User: The target is HP0268 domain-containing protein.

Target sequence: MTLKLAKQTKTAKQKTITLEEMEKELAKNNGQKIFYFDHDNPHKDMKAVIEHFEDEGYSVYFKEVRFGLDENDYLYEVHIL

Starting minibinder: SAKMQILAAIRNPSPENRKLIEENLRIFIAIARGTGSYNYSPETRRQAVNDLRQFVDEIRSSGTQDRQILRAGRRLERIIAEVEAELAQ

Computed backbone of the complex, before any changes:
């Protein structure tokens, strides 16, 4: 499955990441990392990411991070450890 | 995973494992306390408390006599009690 990473600017190219790539990033970072995802990822996909890493034995902490006053000025933070 | 590293280090303490426990444990504690940039919902903070409780349970069941591991366990018990009292309000 492929997930949309949070954009640094409104016009930035949409970057993506796979679960396998996330696993590689975790290994590089001593088994823990915070990932930031675009709000356009469906909630079912965010749930699947959480369940995948929980099934692998990680603790997974999820929150919405607001950065502005508009309804769409938020992103998903997933802390995996 | 940092969680599994903590659990494994509790089971087999060593100088390197104790340092790893301290480094990773600070993150779980910060999440449970919800301080600073770790402004999580009460539900998420309860998940972190449950993880801390799992670490305490592992310390107790391990039979360890390592003084630093035992001290970490007592600290975790105090933190769990503090956070649970806060979340009950």
């Amino acid at each position: 499955m492929t997930l949309k990473l949070a954009k640094q600017t409104k016009t930035a190219k949409q970057k993506t990441i796979t679960l396998e790539e996330m696993e590689k990033e975790l290994a590089k970072n001593n088994g823990q990392k915070i990932f930031y995802f675009d709000h356009d990822n469906p909630h079912k996909d965010m749930k699947a990411v959480i369940e995948h890493f929980e099934d692998e034995g990680y603790s997974v902490y999820f929150k919405e991070v607001r950065f502005g006053l508009d309804e769409n000025d938020y992103l998903y933070e997933v802390h995996i450890l | 995973s940092a969680k599994m590293q903590i659990l494994a280090a509790i089971r087999n303490p060593s100088p390197e494992n104790r340092k790893l426990i301290e480094e990773n444990l600070r993150i779980f504690i910060a999440i449970a306390r919800g301080t600073g940039s770790y402004n999580y919902s009460p539900e998420t903070r309860r998940q972190a408390v449950n993880d801390l409780r799992q670490f305490v349970d592992e310390i107790r069941s391990s039979g360890t006599q390592d003084r630093q591991i035992l001290r970490a366990g007592r600290r975790l018990e105090r933190i769990i009690a503090e956070v649970e009292a806060e979340l009950a309000q």

Advisor: Every structure and outcome here is a model's prediction, not a lab measurement.

User: The first candidate is Ile31Tyr, in the binder's second helix, where isoleucine packs against target Tyr61 and Leu81. Is it predicted to bind less well than the starting design?

Advisor: No, better, so it becomes the parent for further changes. Tyrosine keeps Tyr61 and trades Leu81 for target His79, which it packs against and hydrogen-bonds. An aromatic ring with a polar tip probably suits those neighbours.

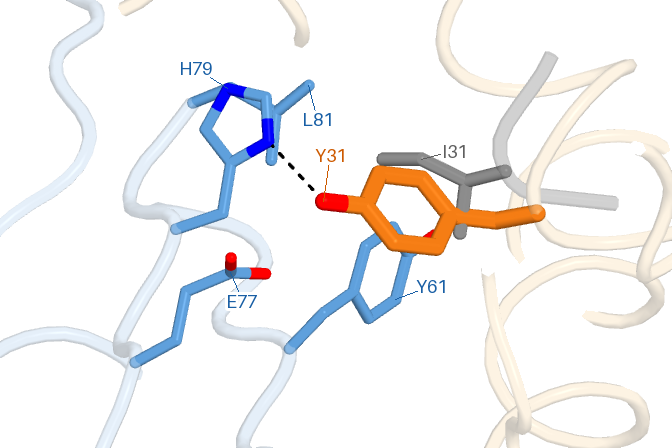
Ile31Tyr near target Tyr61, Glu77, His79 and Leu81, with the old side chain gray, the new orange and target residues blue. Here and below, any dashes link polar atoms that lie close in one sampled model; a bond that most other predictions lack is treated as absent in the text.

User: On the same helix, Phe28 rests on target Ser59, Tyr61 and Leu81. Does predicted binding improve with Phe28Asn?

Advisor: No, it is far worse, and the model cannot place the binder reliably. Small, polar asparagine probably cannot cover this largely hydrophobic strand surface.

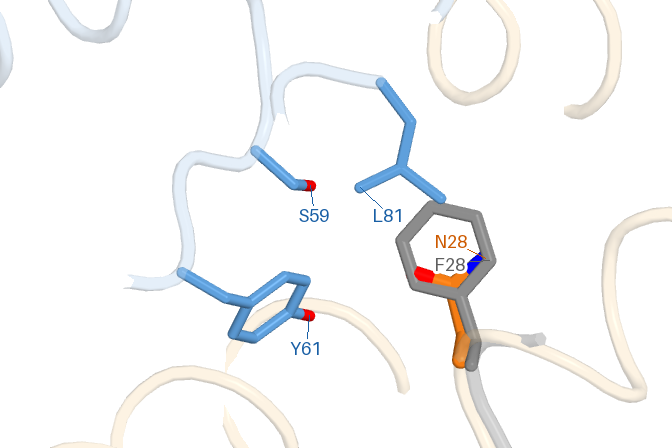
Phe28Asn beside target Ser59, Tyr61 and Leu81.

User: Gln5, in the binder's first helix, hydrogen-bonds to the backbone and side chain of target Asn30. Would Gln5Arg be expected to bind less well than the parent?

Advisor: Yes, less well. Arginine keeps the backbone bond but otherwise only packs against Asn30. Glutamine's amide, both donor and acceptor, likely pairs better with asparagine.

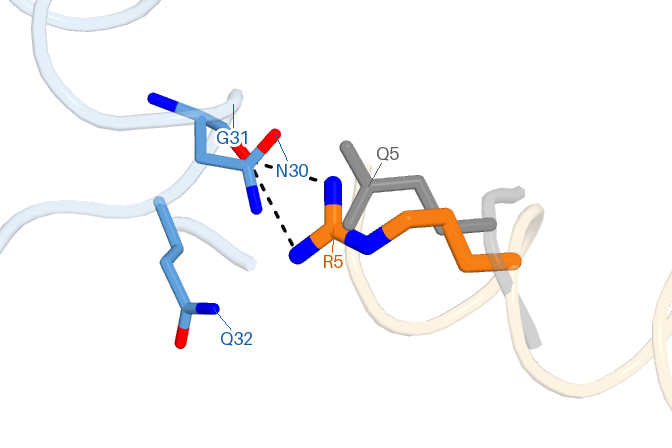
Gln5Arg near target Asn30, Gly31 and Gln32.

User: Binder Lys3 only grazes target Gly57, Ser59 and Leu81. Would Lys3Asn hurt?

Advisor: Yes, it's predicted to hurt badly, even though asparagine gains a hydrogen bond to Ser59. The contacts don't explain this, though asparagine may weaken the helix.

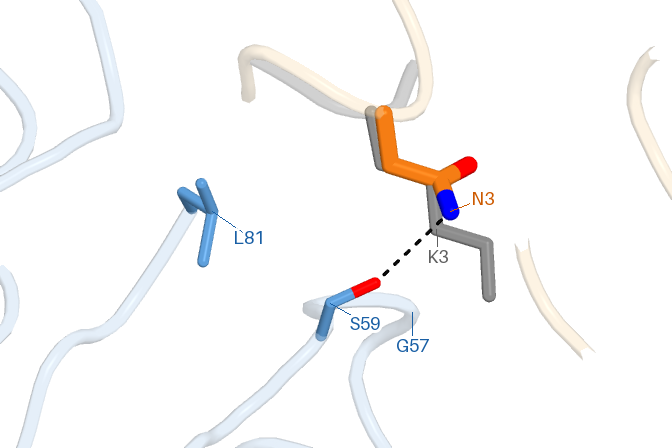
Lys3Asn near target Gly57, Ser59 and Leu81.

User: Binder Met4 lies against target Gly57, and Asp51, in the third helix, hydrogen-bonds to target Ser59 and Tyr61. Characterise the predicted outcome of Met4Trp with Asp51Arg.

Advisor: Severely impaired binding, with no trustworthy placement. Tryptophan may be too bulky, or arginine a poor substitute for a carboxylate that accepts bonds from hydroxyls. Either could be responsible.

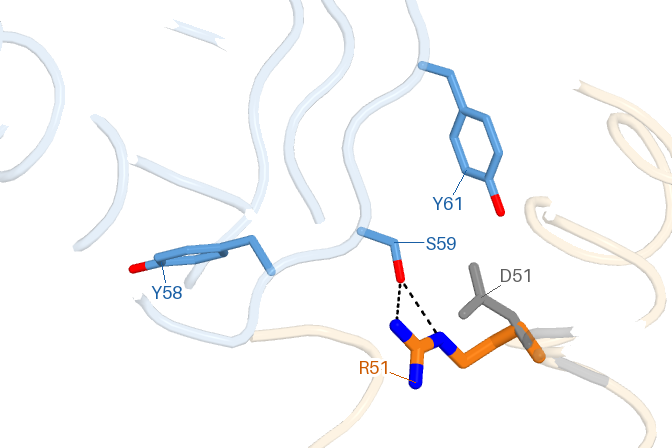
Asp51Arg near target Tyr58, Ser59 and Tyr61.

User: Next, Gln5Tyr replaces the binder's link to target Asn30, and Thr44Gln replaces a third-helix residue touching target Tyr61. Is this candidate predicted to bind less well?

Advisor: Yes, much less well. Gln44 hydrogen-bonds to the backbone of target Phe62, but Tyr5 has no lasting contact. Losing the Asn30 bonds may matter, though this pair cannot separate the causes.

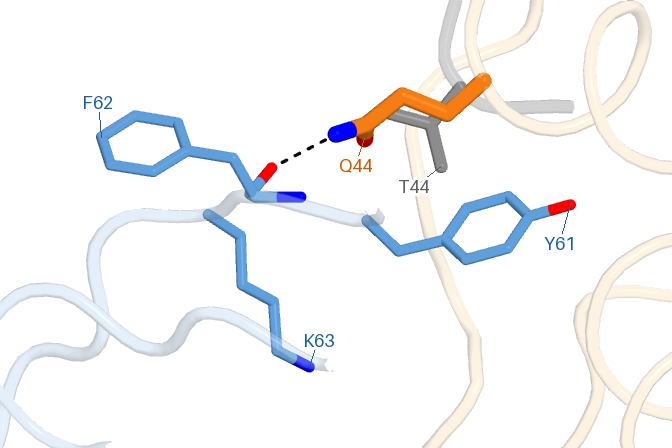
Thr44Gln beside target Tyr61, Phe62 and Lys63.

User: Binder loop residue Tyr40 packs against target Lys63 and hydrogen-bonds to Glu77, while Asp51 bonds to target Ser59 and Tyr61. Does modelled binding improve with Tyr40Phe and Asp51Glu?

Advisor: No, it is about the same, and the parent stays. Phe40 loses steady contact, while Glu51 preserves both bonds. This suggests that Tyr40's contacts are dispensable and that either acid can serve at 51.

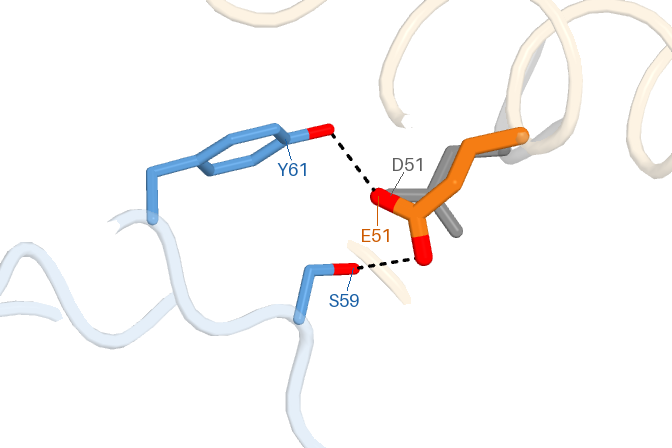
Asp51Glu beside target Ser59 and Tyr61.

User: Would Gln5Tyr alone, replacing the glutamine bonded to target Asn30, be expected to bind less well?

Advisor: Yes, less well. Tyrosine rests against Asn30 without hydrogen bonds, which again points to the amide's value. The drop is smaller than with Thr44Gln included, so that change probably added harm.

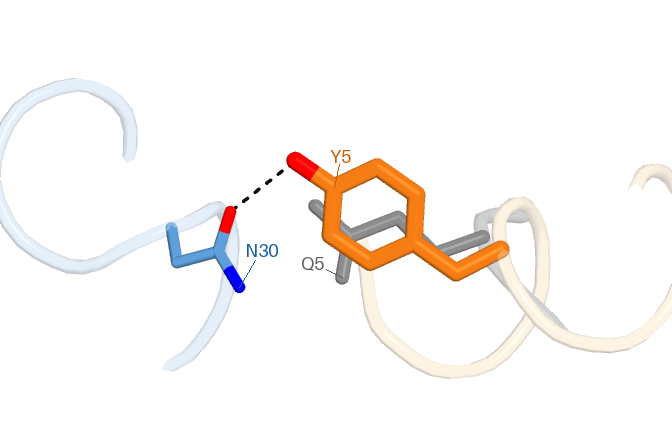
Gln5Tyr beside target Asn30.

User: Would Thr44Ile hurt, given that the binder's threonine packs against target Tyr61?

Advisor: No, it should help, actually, and this is the new parent. Isoleucine packs against target Lys63 here. A larger nonpolar side chain plausibly suits the lysine's hydrocarbon stem and the nearby Tyr61 ring.

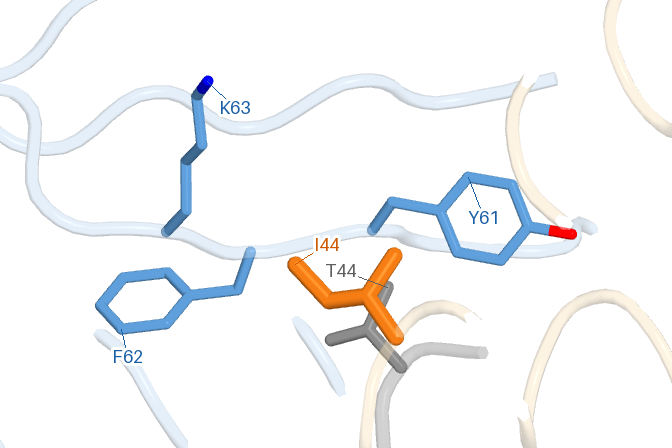
Thr44Ile near target Tyr61, Phe62 and Lys63.

User: Binder Ala2 makes a backbone hydrogen bond with target Gly31, and both it and binder Ile27 touch target Leu81. Characterise the predicted outcome of Ala2Trp with Ile27Val.

Advisor: Improved binding, and both changes carry forward. Trp2 hydrogen-bonds to the backbone of target Asn30 and packs against Gln32 and Leu81, while Val27 keeps Leu81. The broad indole may fill space beside the target's loop, but neither change is tested alone.

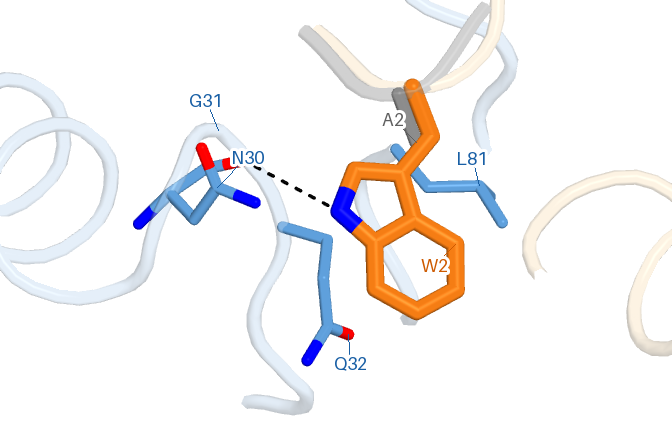
Ala2Trp among target Asn30, Gly31, Gln32 and Leu81.

User: In this parent, Ile44 sits against target Tyr61, and Ala30 makes no steady target contact. Is Ala30Ser with Ile44Val predicted to bind less well?

Advisor: Yes, less well. Val44 still touches Tyr61 and Ser30 stays clear of the target, so the contacts offer no explanation.

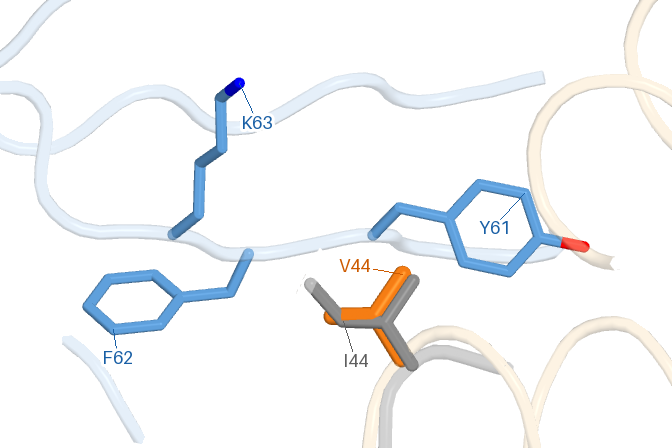
Ile44Val near target Tyr61, Phe62 and Lys63.

User: Now Ile44Val, at that Tyr61 contact, comes with Asn50Asp, at a binder position lacking steady target contact. Is predicted binding better?

Advisor: No, about the same, so the parent stays. Val44 keeps Tyr61 and Asp50 stays off the target. Binder Tyr40 gains contacts while Val27, Phe28 and Ala48 lose some. Valine seems tolerable in this combination.

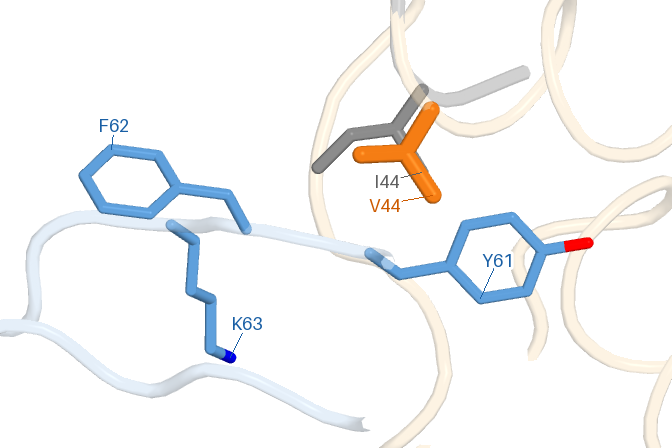
Ile44Val beside target Tyr61, Phe62 and Lys63.

User: Binder Gln5 bonds to target Asn30, and Ala48, in the third helix, touches target Tyr61. Would Gln5Val with Ala48Phe be expected to bind less well?

Advisor: Yes, far less well, and no dependable complex emerges. Valine's side chain cannot hydrogen-bond, and phenylalanine may crowd Tyr61. Either or both could contribute.

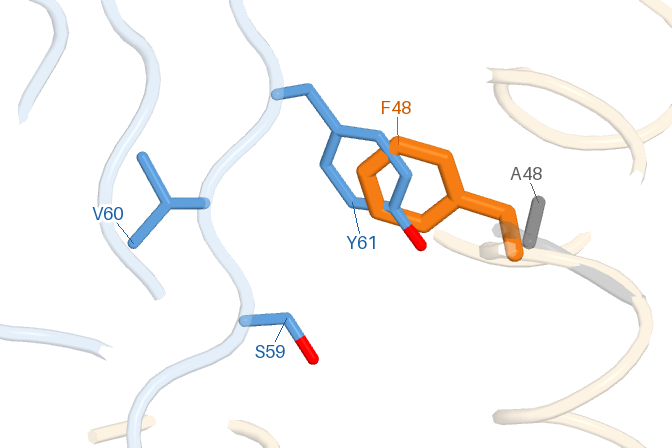
Ala48Phe near target Ser59, Val60 and Tyr61, with the variant laid onto the parent's pose.

User: Binder Tyr31 packs against target Tyr61 and His79 and hydrogen-bonds to the histidine. Would Tyr31Arg hurt?

Advisor: Yes, it's predicted to hurt greatly. Arginine makes the same contacts, so those alone don't explain it. Perhaps a flexible, charged chain cannot match a rigid ring's fit.

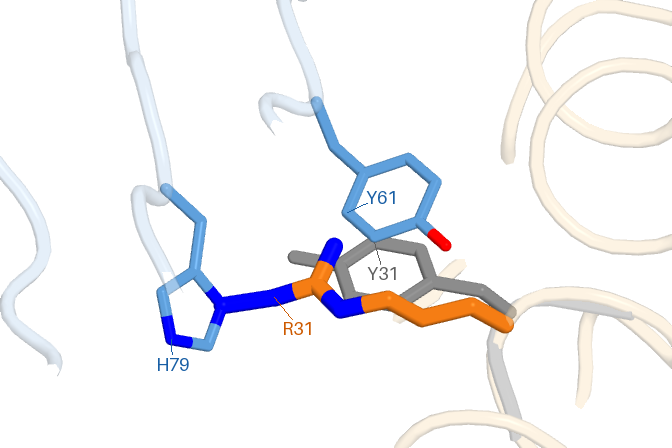
Tyr31Arg beside target Tyr61 and His79.

User: Characterise the predicted outcome of Ala48Met, where the binder's alanine meets target Tyr61.

Advisor: Impaired binding. Methionine still touches Tyr61, but binder Gln47 loses that residue and its hydrogen bond to the backbone of target Val60. Although Tyr40 gains contacts, the extra bulk probably nudges the helix out of place.

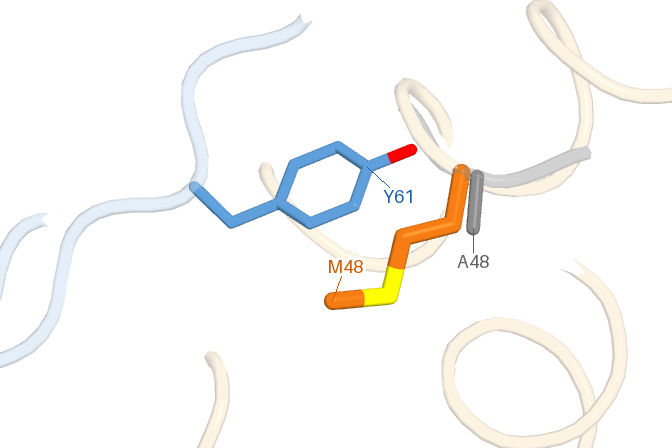
Ala48Met beside target Tyr61.

User: Is Tyr31Glu, replacing the binder's ring against target Tyr61 and His79, predicted to bind less well?

Advisor: Yes, much less well, and the binder's position becomes uncertain. Glutamate removes the ring and may bring unfavorable charge near target Glu77.

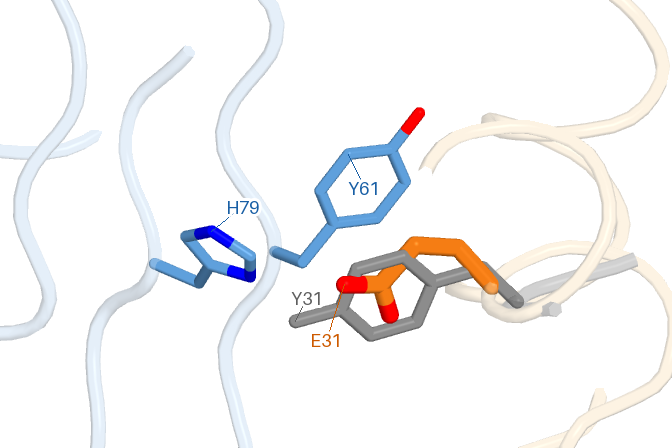
Tyr31Glu near target Tyr61 and His79.

User: Binder Trp2 contacts target Asn30, Gln32 and Leu81, while Lys3 brushes Gly57, Tyr58, Ser59 and Leu81. Does modelled binding improve with Trp2Ser and Lys3Phe?

Advisor: No, it is far worse. Ser2 keeps only Leu81, and Phe3 merely skims the target. Losing the indole is a plausible cause, but the earlier Lys3 replacement also fared badly, so either change could matter.

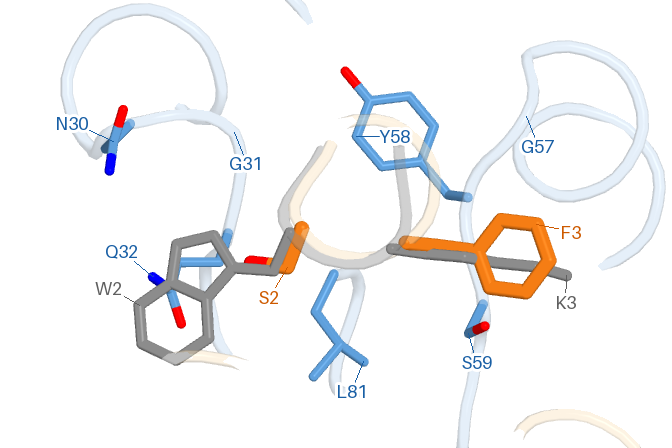
Trp2Ser and Lys3Phe near target Asn30, Gly31, Gln32, Gly57, Tyr58, Ser59 and Leu81.

User: Tyr31Ile restores the binder's original residue in place of the ring contacting target Tyr61 and His79. Would it be expected to bind less well?

Advisor: Yes, far less well. Isoleucine keeps Tyr61 but loses His79. Together with the arginine result, this suggests the site wants both an aromatic ring and reach to the histidine.

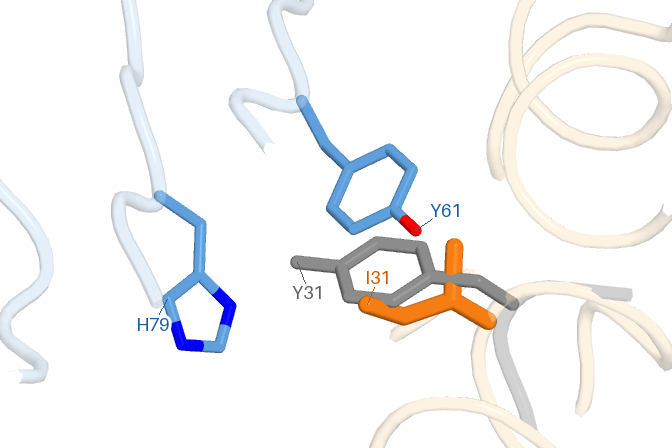
Tyr31Ile beside target Tyr61 and His79.

User: Neither Ala30 nor Asp57 of the binder steadily touches the target. Would Ala30Ser with Asp57Asn hurt?

Advisor: No, the prediction shows no real effect, and the parent stays. Neither new residue engages the target. Since Ala30Ser and Ile44Val each appear in a neutral pair, their joint loss cannot be pinned on either.

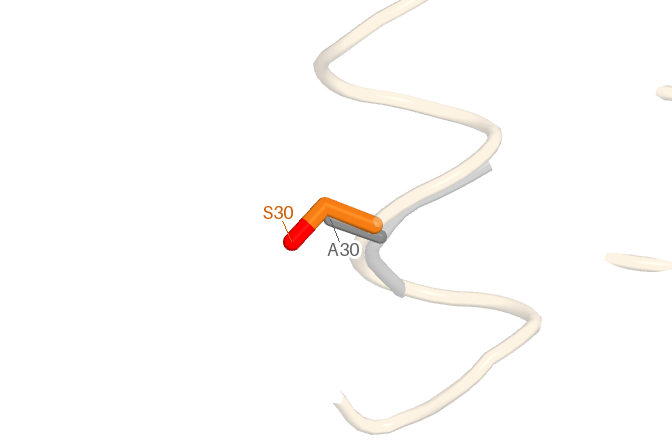
Ala30Ser, with no target residue close enough to draw.

User: Which design comes out best, and what does this target want?

Advisor: The best carries Ala2Trp, Ile27Val, Ile31Tyr and Thr44Ile. It is predicted to bind far better than the start, with a confidently modelled interface.

Final sequence: SWKMQILAAIRNPSPENRKLIEENLRVFIAYARGTGSYNYSPEIRRQAVNDLRQFVDEIRSSGTQDRQILRAGRRLERIIAEVEAELAQ

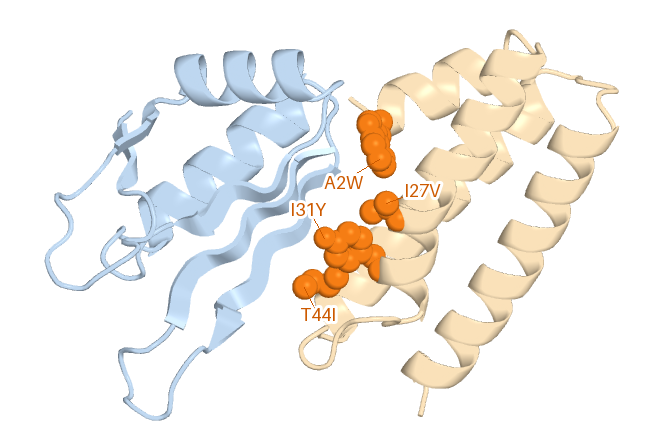
The final complex, with the target pale blue, the binder pale orange and side chains that differ from the start as orange spheres.

The predictions favor covering the target's strand surface around Tyr61, His79 and Leu81 with aromatic binder residues: phenylalanine at 28 and, most clearly, tyrosine at 31, whose hydroxyl can bond to His79. Along the binder's third helix, they favor nonpolar isoleucine at 44, small alanine at 48, and an acid at 51 for the hydroxyls of target Ser59 and Tyr61.

At the target's Asn30 loop, they favor glutamine at binder position 5 and probably tryptophan at 2, which arrived together with Val27. Lys3 is best kept despite its light contact.

They disfavor a small polar residue at 28, charged or aliphatic replacements at 31, bulk at 48 and loss of the amide at 5. Keeping or adding a hydrogen bond does not by itself secure better predicted binding, since the side chain apparently must also fit its surroundings.